Reshaping a minibinder against a DUF3024 protein

The binder covers a varied surface on a DUF3024 domain-containing protein from Saprospirales: a patch of nonpolar helix and loop residues, an acidic helix, a loop bearing a tryptophan, and the C-terminal tail of the chain shown.

Target sequence: MKSKDIQKGTTPEQAHELLYKYHEFIRPPEEIRNKLDIGYSFDGRYIEFFEIRPDWTDKTIIRHHPYAKIRYVKAHGVWRLFWRRASGKWETYKPFPESSDLGDLLEVIDEDSYGCFKG

Starting binder, 71 residues: QSEFLFLFAISTRYRDEDGEERKEREWVLAAEDELTPEQREIVEAYLRTGRRYSADDGEGKRIYVWELPAQ

Predicted complex (target, then binder):
């Protein structure tokens, strides 16, 4: 039993709380959220992070600009990280493409060592 | 005078007394004429290169910058 614990990592069920806490950490202060906010979605398999900004021309239109996507692969118990190219296509984040620990990927996104997620 | 505001997210890493790595984040909003010399250097590098962040090597500090409309 103990040798099989190498598959221990963040499950999709555990991911909800981690994402909630991470989201609270990365959001700008309330007073500037009408100019820039950060959001995410999670459907049990796919996590997507996006910037939330009013349209430059029509401030009544709110735009989402996705910058990171994470996919849970149940068969291997791992999360896989993708970044969004300028073309709008998602590509594997080759410097750190996967981890069984979701927190590792959140840290990689936050560090953004190669400017792939936030420029 | 400026049609942009600059928003800085300043993230700092340190180890607490139990040896656990911690991260703190501070947000600073500034108009162009309010930039400190350090902030101006970050903005100028961003405008030249498109890279949104600056790192302080070995200190665990990351600074991210966004351009936001003033209105």
């Amino acid at each position: 039993m103990k040798s099989k614990d190498i598959q221990k990592g963040t499950t999709p069920e555990q991911a909800h709380e981690l994402l909630y806490k991470y989201h609270e950490f990365i959001r700008p202060p309330e007073e500037i959220r009408n100019k820039l906010d950060i959001g995410y979605s999670f459907d049990g398999r796919y996590i997507e992070f996006f910037e939330i900004r009013p349209d430059w021309t029509d401030k009544t239109i709110i735009r989402h600009h996705p910058y990171a996507k994470i996919r849970y692969v149940k068969a291997h118990g791992v999360w896989r990280l993708f970044w969004r190219r300028a073309s709008g296509k998602w590509e594997t984040y080759k410097p750190f493409p996967e981890s069984s620990d979701l927190g590792d990927l959140l840290e990689v996104i936050d560090e953004d060592s190669y400017g792939c997620f936030k420029g | 005078q400026s049609e942009f505001l600059f928003l800085f997210a300043i993230s700092t890493r340190y180890r607490d007394e139990d040896g656990e790595e911690r991260k703190e984040r501070e947000w600073v909003l500034a108009a162009e004429d309010e930039l400190t010399p350090e902030q101006r250097e970050i903005v100028e590098a961003y405008l030249r290169t498109g890279r949104r962040y600056s790192a302080d090597d070995g200190e665990g500090k990351r600074i991210y910058v966004w351009e936001l409309p003033a209105q």

All structures and binding effects here are computed, and none is measured. Each round tests a variant against the reference, the best design so far, which at first is the starting binder. Substitutions carry forward only when a variant becomes the new reference.

1. Would Arg22Val change how strongly the binder is predicted to hold the target? Result: No, essentially not. Position 22, on the binder's second strand, makes no lasting target contact as arginine or valine, which probably explains its tolerance. Binder Arg51 loses its hydrogen bond to the backbone of target Ser113, at no apparent cost.

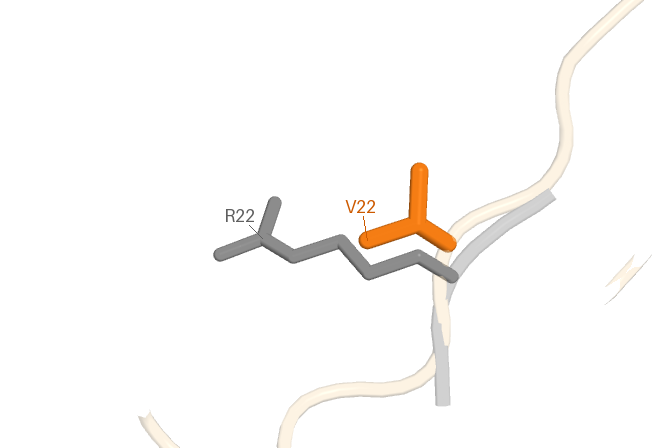
Arg22Val, with the old side chain gray and the new one orange; target residues, blue in close-ups, are too distant to appear here. The close-ups each come from a single predicted structure, whose polar contacts are dashed; the text follows the consensus of the predictions, so the two can differ.

2. Hypothetically, would Trp27Tyr improve or worsen predicted binding? Result: Neither. Both rings rest against target Arg27, Pro28 and Pro29, suggesting that either aromatic on the binder's second strand suits this target loop. Tyrosine adds a hydrogen bond to the backbone of target Ile26, and binder Lys23 gains a salt bridge to target Glu111, but binder Arg51 and Tyr53 lose some contact with the tail.

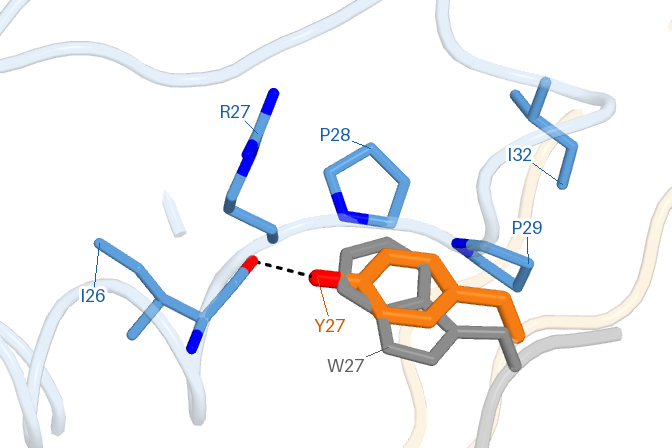
Trp27Tyr beside target Ile26, Arg27, Pro28, Pro29 and Ile32.

3. Consider Arg13Lys. Does it raise, lower or preserve modelled binding? Result: It preserves it. From the binder's first strand, lysine forms the same salt bridges as arginine with target Glu107 and Glu111. The acidic helix appears to accept either positive side chain.

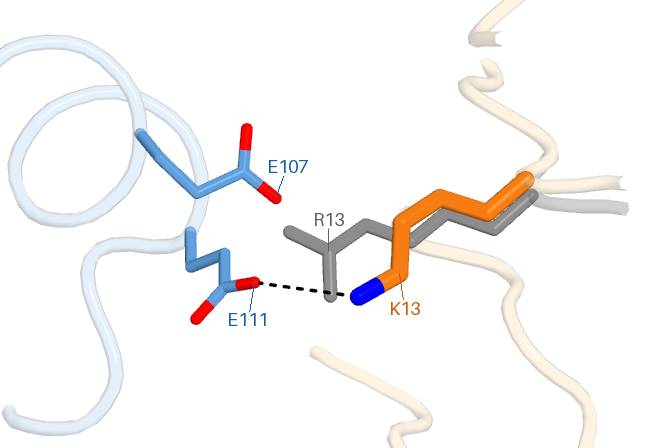
Arg13Lys with target Glu107 and Glu111.

4. What impact does Arg25Tyr have on computed binding strength? Result: It decreases. Arginine, on the second strand, lies against target Phe25 and forms a salt bridge with target Asp110. Tyrosine keeps the Phe25 contact and reaches target Ile26, but offers Asp110 only a hydrogen bond. The added packing apparently cannot repay the loss of a charge pair.

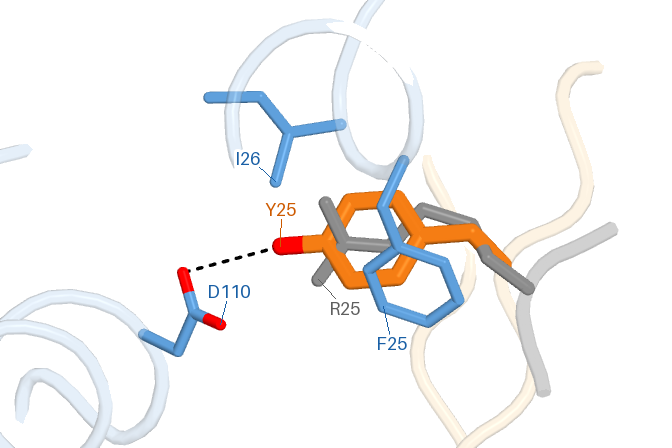
Arg25Tyr with target Phe25, Ile26 and Asp110.

5. Would Ala70Glu leave predicted binding any different from that of the reference? Result: No, it is about the same. Alanine, near the binder's C-terminus, only grazes target Lys35. Glutamate hydrogen-bonds to that lysine through the binder's backbone, so the new negative charge seems to find no steady partner.

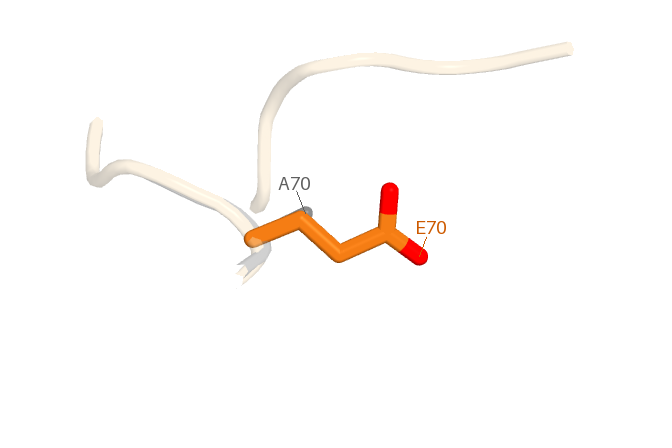
Ala70Glu, with no target residue near enough to be drawn.

6. With Leu68Trp, would the binder be expected to grip the target more tightly or less? Result: Less tightly. Leucine, on the third strand, sits against target Lys35. Tryptophan keeps that contact, hydrogen-bonds to the lysine's backbone and spreads onto target Leu36 and Arg53. These gains do not explain the decline, though the bulky ring may be awkward to accommodate.

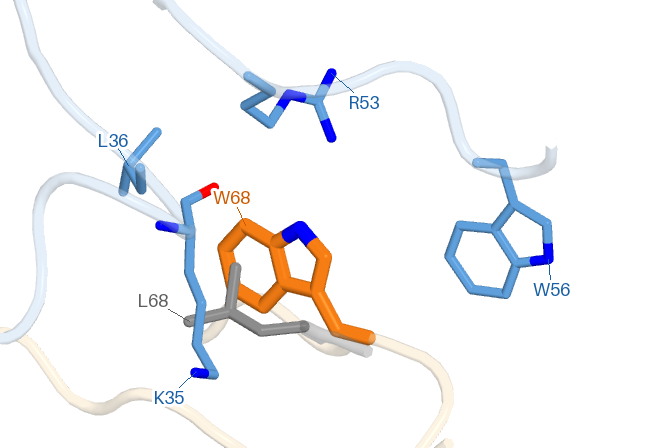
Leu68Trp among target Lys35, Leu36, Arg53 and Trp56.

7. Consider Leu7Asn. Is predicted binding raised, lowered or preserved? Result: It is lowered sharply. Leucine, on the first strand, makes a nonpolar contact with target Ile32. The asparagine variant cannot be placed reliably on the target, so its contacts are unknown. A likely reason for the loss is that a polar amide gives up water poorly in exchange for a hydrocarbon neighbor.

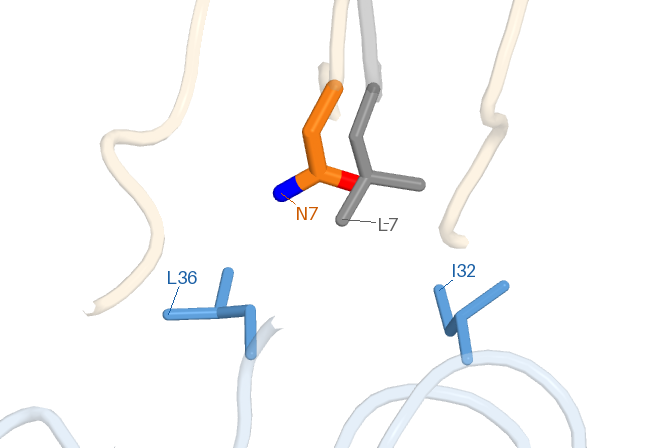
Leu7Asn laid onto the reference's pose, with target Ile32 and Leu36.

8. How does Tyr64Phe affect modelled binding strength? Result: It increases, and this variant becomes the reference. Tyrosine, on the third strand, touches target Lys118 and hydrogen-bonds to the backbone of target Asp110. Phenylalanine gives up that bond and rests against target Asp112 as well as Lys118. Binder Tyr53 releases Asp112, while binder Lys23 gains a salt bridge to target Glu111. The ring may settle better without a hydroxyl that must shed water and find a partner.

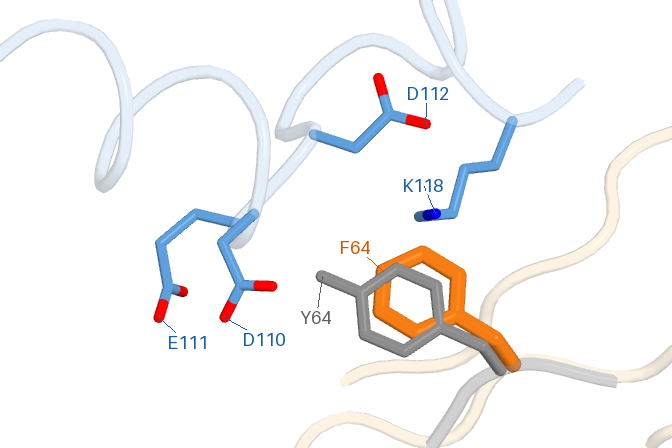
Tyr64Phe with target Asp110, Glu111, Asp112 and Lys118.

9. Would Arg52Asn + Tyr53Pro alter predicted binding relative to the new reference? Result: No, not appreciably. In this binder loop, asparagine keeps arginine's packing and backbone hydrogen bond with target Lys118. It loses contact with target Gly119 but removes a positive charge close to target Arg53. Proline gives up tyrosine's contacts with target Ser113 and Gly115, while binder Arg62 gains a hydrogen bond to the backbone of target Asp112. Gains and losses may cancel, and neither substitution is kept.

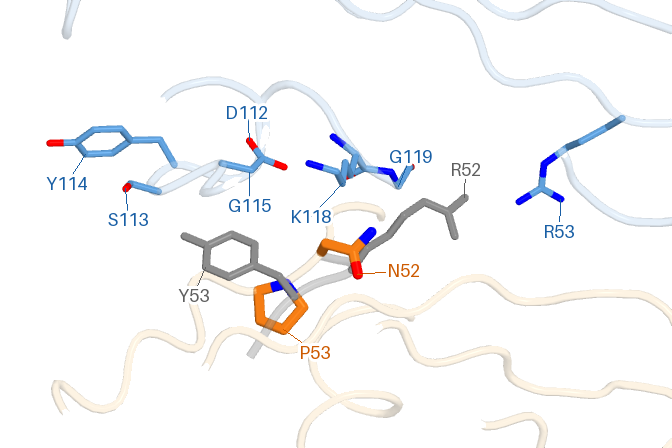
Arg52Asn + Tyr53Pro with target Arg53, Asp112 through Gly115, Lys118 and Gly119.

10. Hypothetically, would Phe4Tyr help or hurt computed binding? Result: Neither. Either ring, at the start of the first strand, lies against target Trp56. The added hydroxyl makes no new contact, so the aromatic ring is probably the part that this site uses.

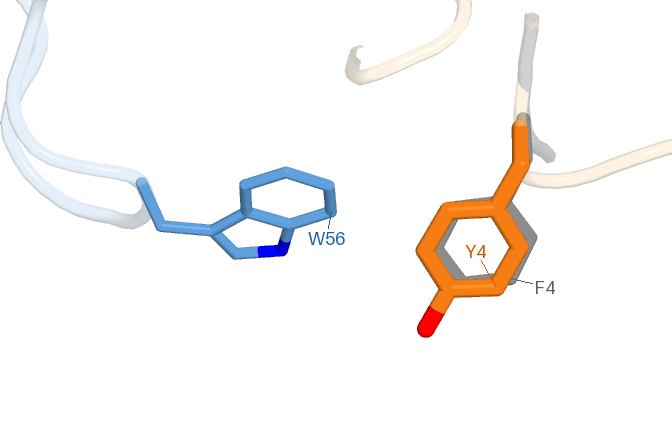
Phe4Tyr beside target Trp56.

11. Consider Arg13Lys again, now in a binder carrying Phe64. Does it raise, lower or preserve expected binding? Result: It preserves it. In this reference, arginine pairs only with target Glu111, whereas lysine also reaches target Glu107. The extra salt bridge brings no clear benefit, again suggesting that the two cations are interchangeable here.

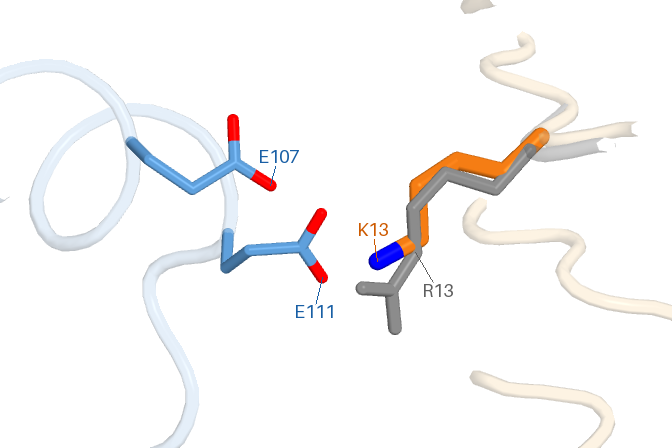
Arg13Lys with target Glu107 and Glu111.

12. What does Arg62Lys do to predicted binding strength? Result: It leaves it essentially unaffected. Arginine, on the third strand, lies along target Glu111 and forms a salt bridge with it. Lysine keeps the bridge and trades the packing for a hydrogen bond to that glutamate's backbone. Retaining the charge plausibly makes this an even exchange.

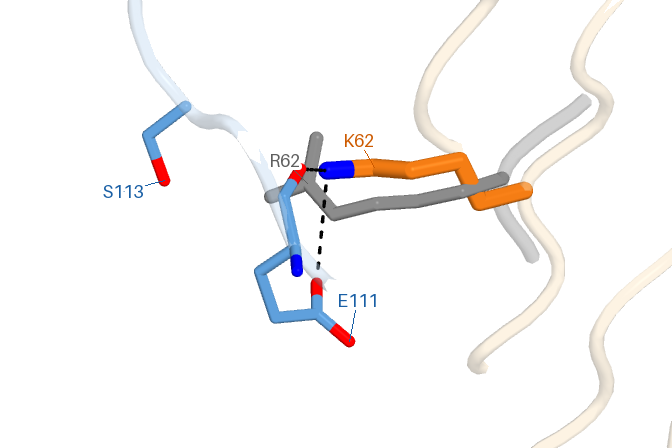
Arg62Lys with target Glu111 and Ser113.

13. Would Tyr46Lys be expected to make the binder hold the target any differently? Result: Yes, more strongly, and the variant becomes the reference. Tyrosine, in the binder's helix, has no lasting target contact, and lysine only brushes target Gly119. Elsewhere, binder Leu29 meets target Lys35, binder Trp66 meets Gly119, and binder Arg52 is no longer close to target Arg53, although binder Arg25 now approaches the like charge of target Lys118. Attraction to the carboxylate ending the modelled target chain could help, but the contacts do not settle the cause.

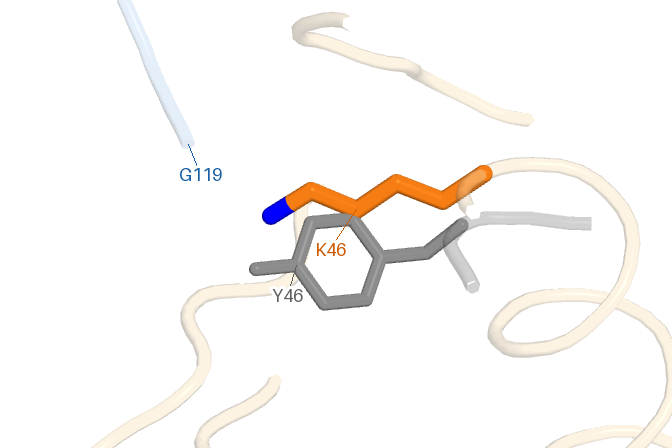
Tyr46Lys near target Gly119.

14. Would Arg52Asn + Ser54Pro worsen or improve modelled binding? Result: It improves, and both substitutions enter the reference. Arginine lies along target Gly115 through Lys118 and hydrogen-bonds to the backbone of target Phe117. Asparagine keeps the Lys118 contact and bonds to the backbone of target Gly119 instead. Where serine only skims target Asp112, proline sits against it and target Ser113. Binder Lys46, Arg51 and Tyr53 also gain contacts with the tail. Proline may stiffen the binder's loop in a useful shape, but neither substitution is tested alone, so the credit belongs to the pair.

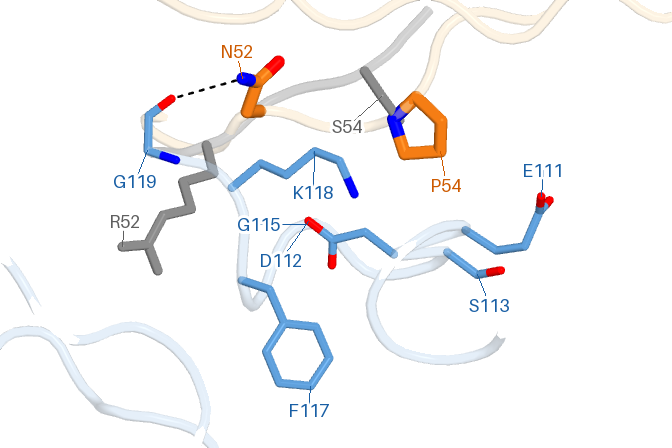
Arg52Asn + Ser54Pro with target residues including Asp112, Ser113, Phe117, Lys118 and Gly119.

15. Consider Phe64Asp. Does computed binding rise, fall or hold? Result: It falls steeply. Aspartate forms a salt bridge with target Lys118 but loses the ring's packing against that residue and target Asp112. Binder Lys46 and Pro54 also lose tail contacts. Removing the ring and placing a negative charge near target Asp110, Glu111 and Asp112 probably costs far more than the bridge returns.

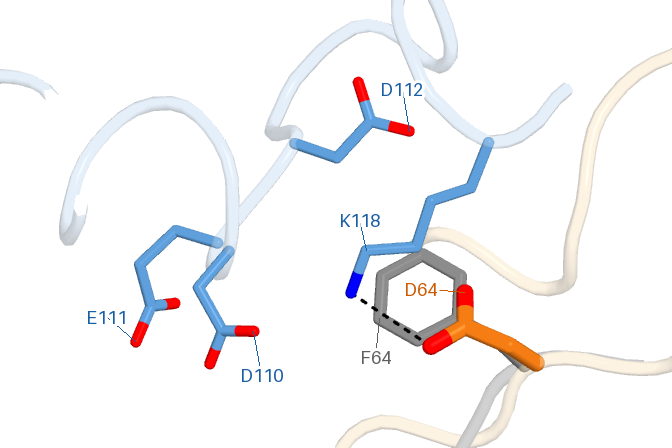
Phe64Asp with target Asp110, Glu111, Asp112 and Lys118.

16. What impact does Leu7Ile have on predicted binding strength? Result: It decreases. Isoleucine keeps leucine's contact with target Ile32 and adds target Leu36, and other binder residues gain packing nearby. However, hydrogen bonds from binder Asn52 to target Gly119 and from binder Pro69 to target Lys35 disappear. Together with round 7, this suggests that the site is sensitive to shape as well as polarity, since isoleucine branches closer to the backbone.

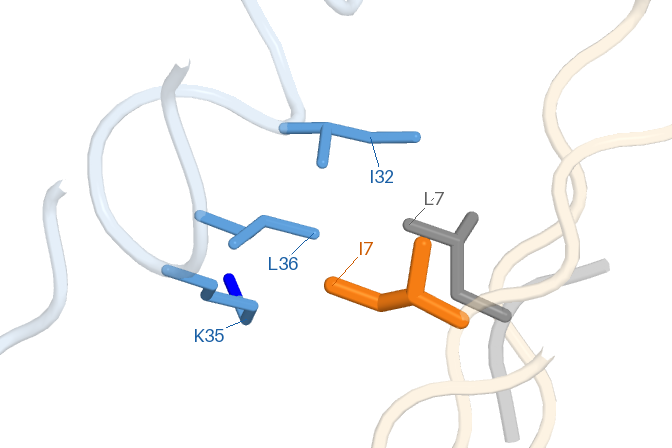
Leu7Ile with target Ile32, Lys35 and Leu36.

The best design overall comes from round 14 and carries Tyr46Lys + Arg52Asn + Ser54Pro + Tyr64Phe. It is predicted to bind far better than the starting binder, with a confidently modelled interface.

Final sequence: QSEFLFLFAISTRYRDEDGEERKEREWVLAAEDELTPEQREIVEAKLRTGRNYPADDGEGKRIFVWELPAQ

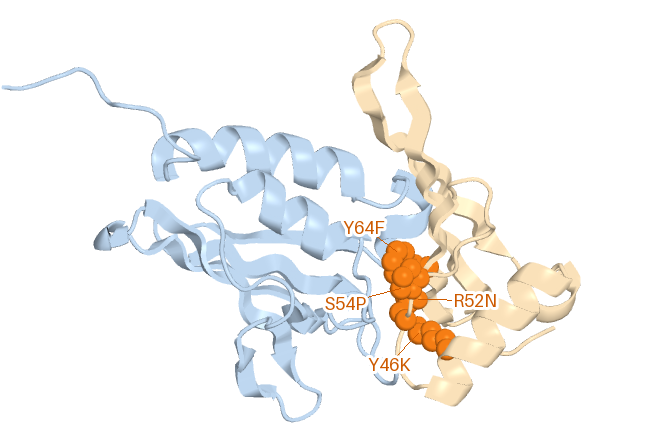
The whole final complex, with the target pale blue, the binder pale orange and side chains that differ from the start as orange spheres.

What does this target want from a binder? On its nonpolar patch, the predictions favor binder Leu7 against target Ile32, and tryptophan or tyrosine at binder position 27 against the proline-containing loop. Target Trp56 accepts phenylalanine or tyrosine at binder position 4. Binder Trp66, never varied, links target Leu36, Glu51 and Lys118.

Along the acidic helix, the predictions favor positive side chains, supplied by binder positions 13, 23, 25 and 62, with lysine serving as well as arginine at 13 and 62. At the target's tail, they favor binder Phe64 against target Asp112 and Lys118, binder Lys46 near the chain end, and Asn52 together with Pro54 in the binder's loop.

The predictions argue against asparagine or isoleucine at binder position 7, tyrosine in place of the charge at 25, aspartate at 64 and tryptophan at 68. Several of these add contacts yet weaken modelled binding, so matching shape and charge appears to matter more than touching more of the target.